Q: The starting design is a nanobody against a RelE/ParE family toxin from a type II toxin-antitoxin system.

Target: MIRSFANKQTKNVFLGIREKTVPDHLVTRARAKLDRINYAKELRDLNTPTGNRLERLVGVREERYSIRVSRGWRICFTWKDGDALNVDLNNHYK

Starting nanobody: DVQLVESGGGLVQPGGSLRLSCAASESLIRANVMAWYRQGPGEQRELVAVIISPDDFYYADSVKGRFTISRDNAKNMVYLLMSNLRPEDTAVYYCNRLRGKPWGQGTQVTVSS

How does it sit on the target?

A: Everything said here about structure and binding comes from computation, not measurement. Numbering runs sequentially along each chain, with no antibody scheme. The nanobody's V33, V50, I52, Y58 and L98 cover a hydrophobic patch formed by the target's F5, F14, L15 and I17. Around it, N32 in CDR1 hydrogen-bonds to target Y39, while D56 in CDR2 and R99 in CDR3 form salt bridges with target K11 and D35, respectively. This design is the first reference.

Q: Binder S53 lies against target R3. In the model, does S53T tighten or loosen the complex?

A: It loosens the modelled complex. Threonine still lies against R3, so the contacts don't explain the cost of its extra methyl group.

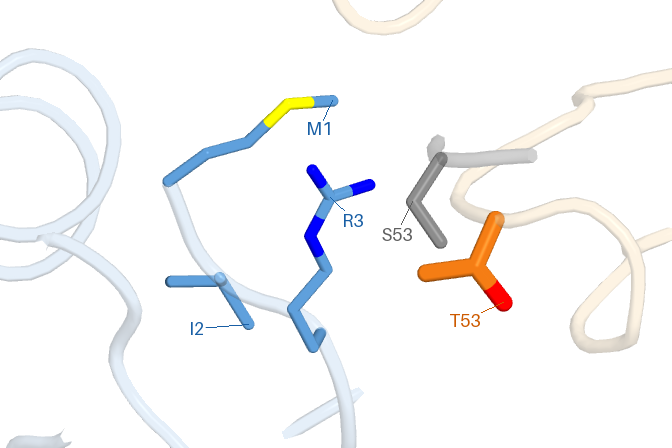
S53T beside target M1, I2 and R3, with the old side chain gray, the new one orange and target residues blue. The close-ups each come from a single predicted structure, whose polar contacts are dashed; the text counts only contacts that most of the models share.

Q: Binder P54 only grazes target R3. Does P54E help or hurt?

A: Neither, by prediction. Glutamate could in principle pair with that arginine, but it finds no lasting partner, and the reference keeps proline.

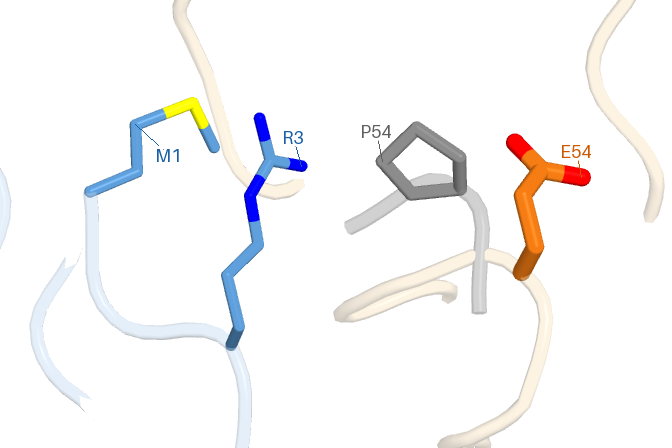
P54E with target M1 and R3.

Q: Back at binder S53, against target R3, would S53Y count as affinity-maturing?

A: No, predicted affinity stays flat, and serine remains. Tyrosine makes a backbone hydrogen bond with R3, and binder N32 gains contacts with target M1, I2 and N38, but binder I52 leaves target F5. These shifts may cancel.

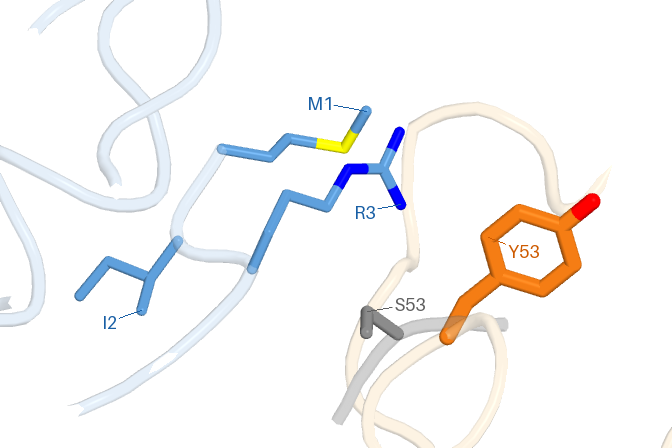
S53Y with target M1, I2 and R3.

Q: Binder I52 rests on target F5. Does the I52T variant gain or lose affinity?

A: It loses a great deal of predicted affinity. Threonine merely brushes target L15, and the backbone hydrogen bond between binder F57 and target K11 disappears. A smaller, polar side chain probably fills this hydrophobic site poorly.

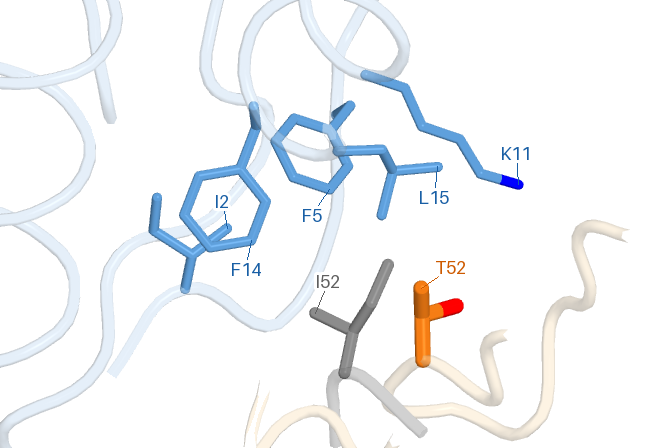
I52T among target F5, K11, F14 and L15.

Q: In CDR1, A31 grazes target Y39 and M34 has no stable target contact; in CDR2, D56 pairs with target K11. Is A31I+M34L+D56N a gain or a loss for binding?

A: A predicted gain, and this becomes the reference. I31 and binder V33 make backbone hydrogen bonds with Y39, while L34 stays off the target. N56 trades the salt bridge for hydrogen bonds to K11 and the backbone of target R3. The added bonds may help, but no single replacement can be credited.

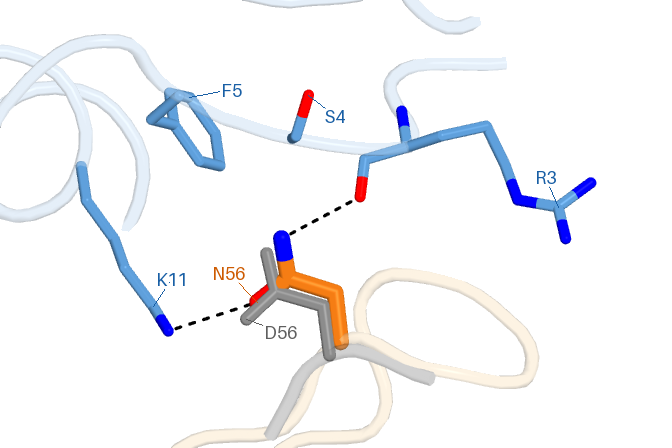
D56N with target R3, S4, F5 and K11.

Q: Binder V50 sits against target L15. Does V50I tighten or loosen the modelled complex?

A: It loosens it greatly in the model. Isoleucine still meets L15, but binder I52 loses its packing against target F5 and F14. The extra carbon may crowd an already snug patch.

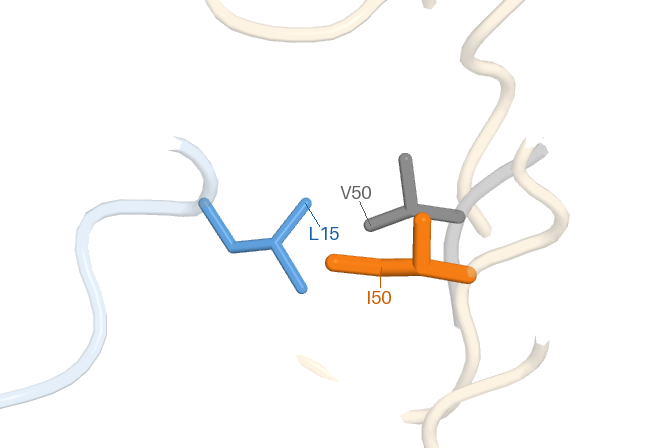
V50I with target L15.

Q: Binder V33 has a backbone hydrogen bond with target Y39. Does V33I help or hurt?

A: It hurts predicted binding. Isoleucine leans on target F14, the Y39 bond goes, and framework residue L47 comes away from target I17. Added bulk may shift how the nanobody seats.

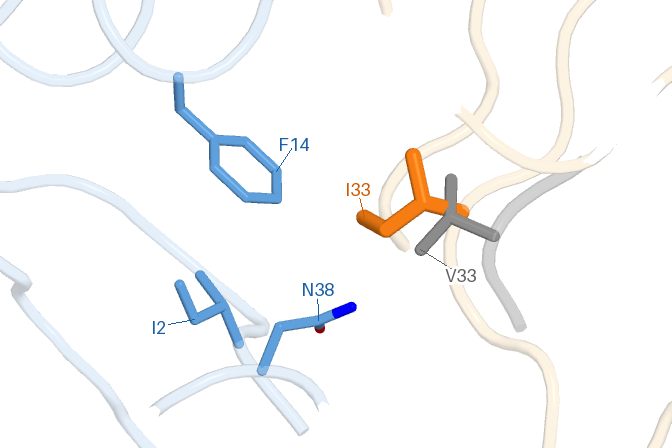
V33I with target I2, F14 and N38, the old binder laid onto the new pose.

Q: Binder N32 now only skims target Y39. Would N32L mature affinity?

A: No, it sharply erodes predicted affinity, and no reliable binding arrangement emerges. Asparagine hydrogen-bonds to the target in several other variants, so its polar amide may matter more than that light touch suggests.

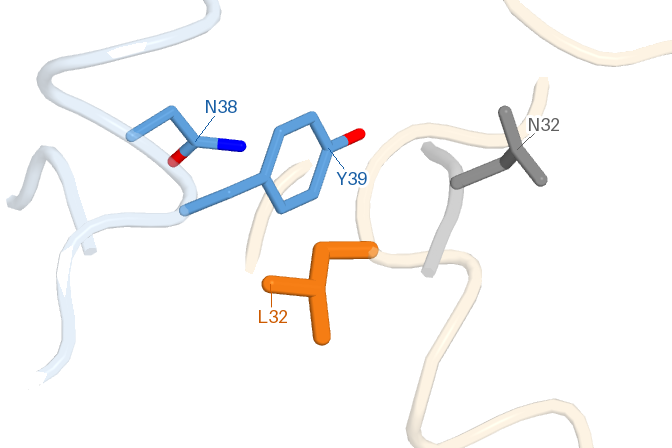
N32L with target N38 and Y39, the variant laid onto the earlier design's pose.

Q: In CDR3, L98 nestles against target F14 and L15. Does L98W gain or lose affinity?

A: It loses heavily in the prediction. Tryptophan reaches both residues, but binder R99 slips off L15 and binder L47 off target I17. The large ring plausibly displaces other parts of the interface.

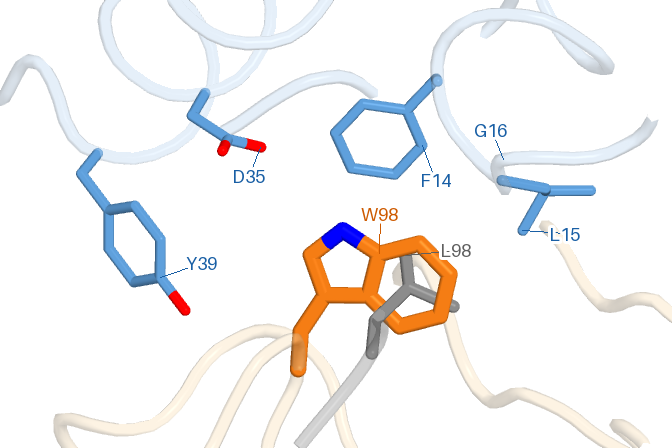
L98W with target F14, L15, D35 and Y39.

Q: Binder I52 now touches target F5, K11, F14 and L15. Binder N56 bonds to target R3 and K11, and binder R99 to target D35 and the F14 backbone. Is I52W+N56D+R99D a gain or a loss?

A: Seemingly a large loss, with the model unable to place the nanobody reliably. Tryptophan may overfill the patch and D99 may repel D35, but their effects can't be separated.

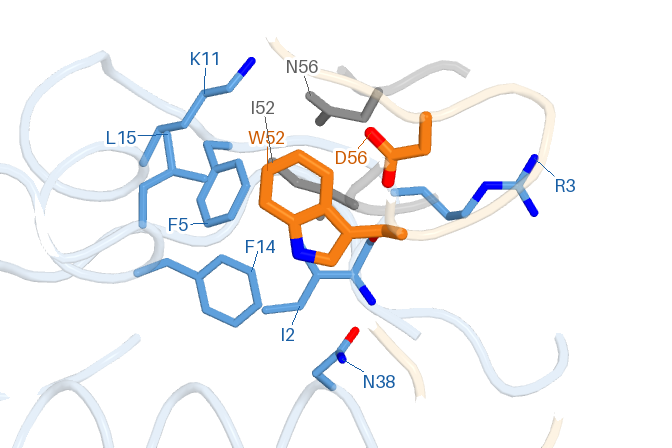
I52W+N56D with target R3, F5, K11, F14 and L15, the variant laid onto the earlier design's pose.

Q: Binder S53 contacts target M1, I2 and R3, binder F57 has its backbone bond with target K11, and binder L98 covers target F14 and L15. Does S53E+F57W+L98W tighten or loosen the complex?

A: It loosens the computed complex greatly, although E53 forms a salt bridge with R3, both tryptophans keep the old contacts, and W98 adds a backbone bond with target Y39. L98W is very damaging alone and may be enough to explain this.

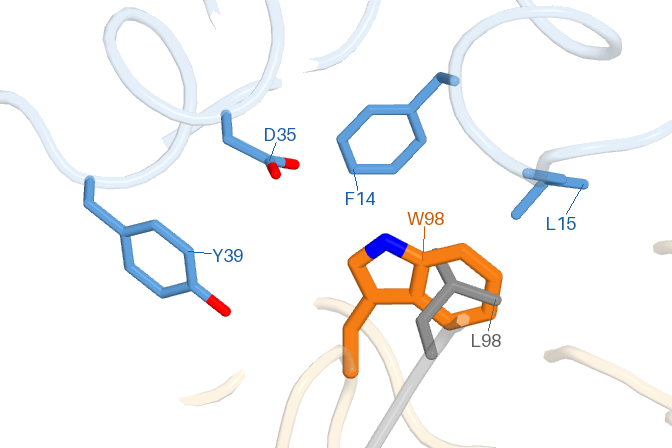
L98W in the combined variant, with target F14, L15, D35 and Y39.

Q: In CDR2, I52 sits on the hydrophobic patch, S53 on the target's first three residues, and N56 bonds to target R3 and K11. Does I52V+S53Q+N56L help or hurt?

A: It hurts badly in the prediction. V52 and Q53 make only glancing contacts, and L56 rests on target F5 without either hydrogen bond. Thinner packing and lost polar bonds probably both contribute.

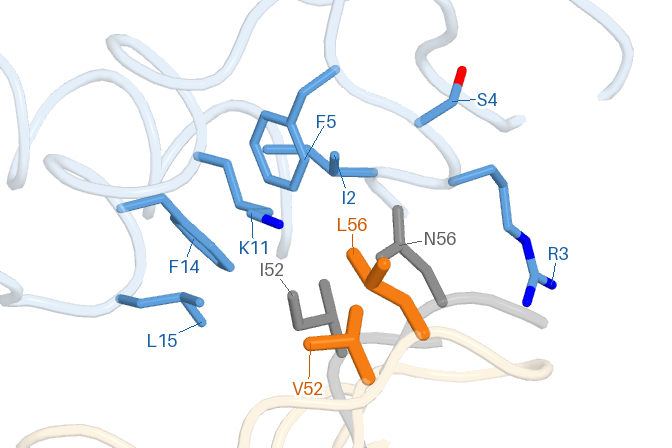
I52V+N56L with target R3, F5, K11, F14 and L15.

Q: I29 in CDR1 has no lasting contact with the target. Would I29F be affinity-maturing?

A: Yes, predicted affinity improves, and F29 joins the reference. It has no lasting target contact either. Elsewhere, binder N32 gains target M1 and N38, and binder V33 gains target F14, while other contacts lapse. An effect on loop shape is possible, but the contacts don't settle it.

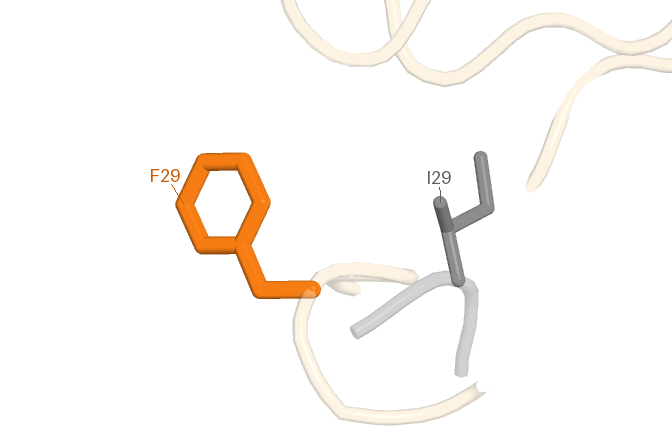
I29F, the old binder laid onto the new pose, with no target residue near enough to draw.

Q: Binder N56 still bonds to target R3 and K11, binder F57 to K11, and binder L98 meets target F14 and L15. Is N56Y+F57W+L98M a gain or a loss, in your view?

A: Seemingly a large loss, as no dependable complex is predicted. Two larger neighbouring rings may crowd the area around K11, though none of these replacements is seen alone.

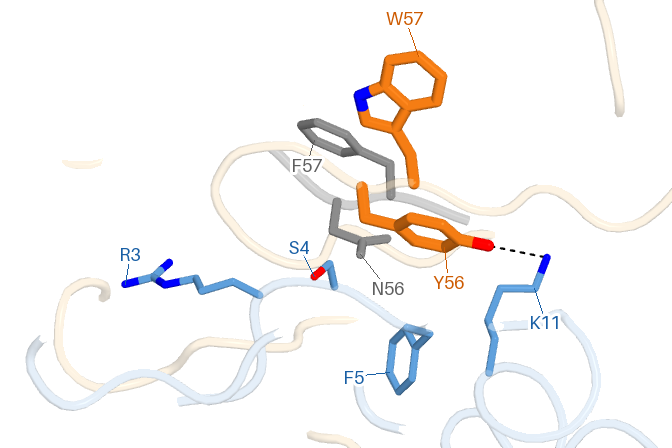
N56Y+F57W with target R3, S4, F5 and K11.

Q: Take binder N56 alone, with those two hydrogen bonds. Does N56V tighten or loosen the complex?

A: It loosens the modelled complex. Valine only brushes target R3, S4, F5 and K11. Its side chain cannot hydrogen-bond, which likely accounts for the loss.

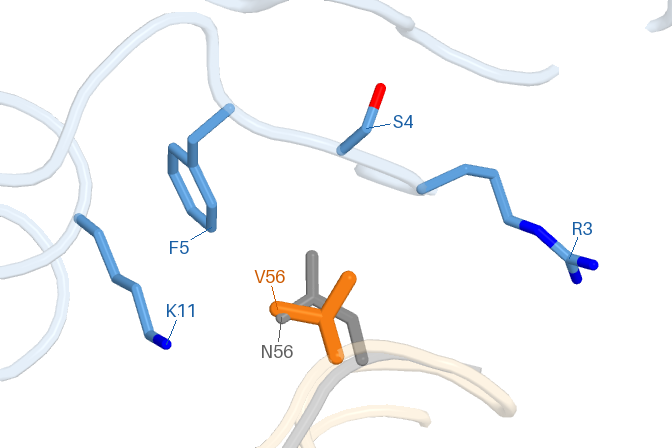
N56V with target R3, S4, F5 and K11.

Q: Binder V33 now lies against target F14. Does V33T help or hurt?

A: It helps predicted binding and is kept. Threonine preserves the F14 contact and adds a hydrogen bond to target N38, while binder N32 bonds to the N38 backbone and target Y39. Valine's shape with a hydroxyl seems to suit this border between hydrophobic and polar surface.

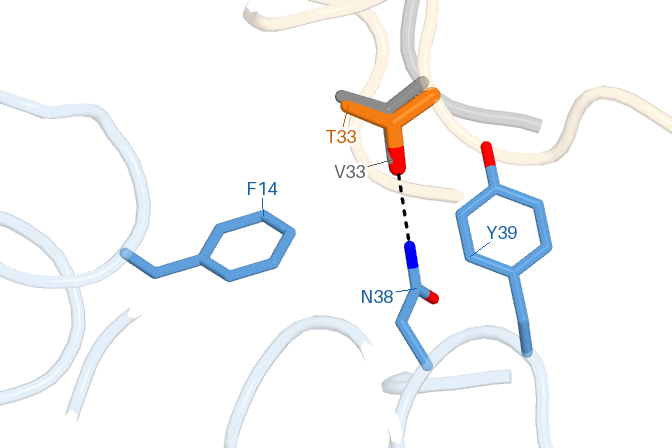
V33T with target F14, N38 and Y39.

Q: Which design comes out best overall?

A: The one carrying I29F+A31I+V33T+M34L+D56N. It is predicted to bind far better than the start, with a confidently modelled interface.

Final nanobody: DVQLVESGGGLVQPGGSLRLSCAASESLFRINTLAWYRQGPGEQRELVAVIISPDNFYYADSVKGRFTISRDNAKNMVYLLMSNLRPEDTAVYYCNRLRGKPWGQGTQVTVSS

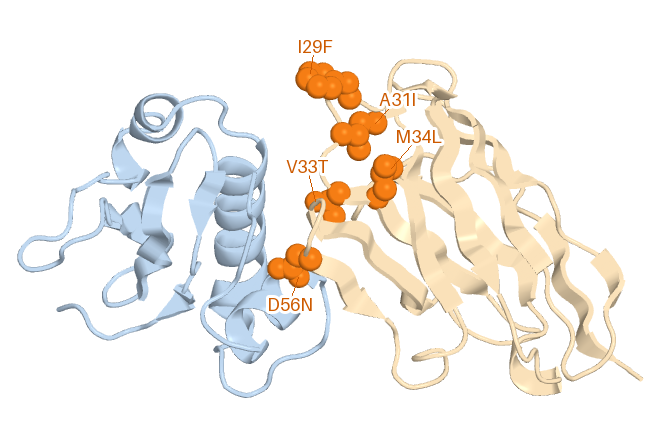
The whole final complex, target pale blue and binder pale orange, with side chains that differ from the start as orange spheres.

Q: What does this target want from a binder?

A: The predictions favor closely fitted hydrophobic side chains over target F5, F14, L15 and I17, supplied by binder L47, V50, I52, Y58 and L98. Size appears critical: isoleucine at 50 and tryptophan at 98 keep their own contacts yet fare far worse, and the smaller, polar threonine at 52 is also very costly.

Around that patch, they favor compact hydrogen-bonding residues: binder N32 and T33 by target N38 and Y39, binder S53 by the target's N-terminus, and binder N56 between target R3 and K11. Binder D55 and R99 add salt bridges to target R3 and D35, though neither is varied alone. Phenylalanine is preferred at 29, away from the interface, while I31 and L34 are supported only together with N56.

The predictions argue against adding bulk over the patch, enlarging position 33 to isoleucine, placing threonine at 53, or exchanging the amides at 32 and 56 for purely hydrophobic side chains.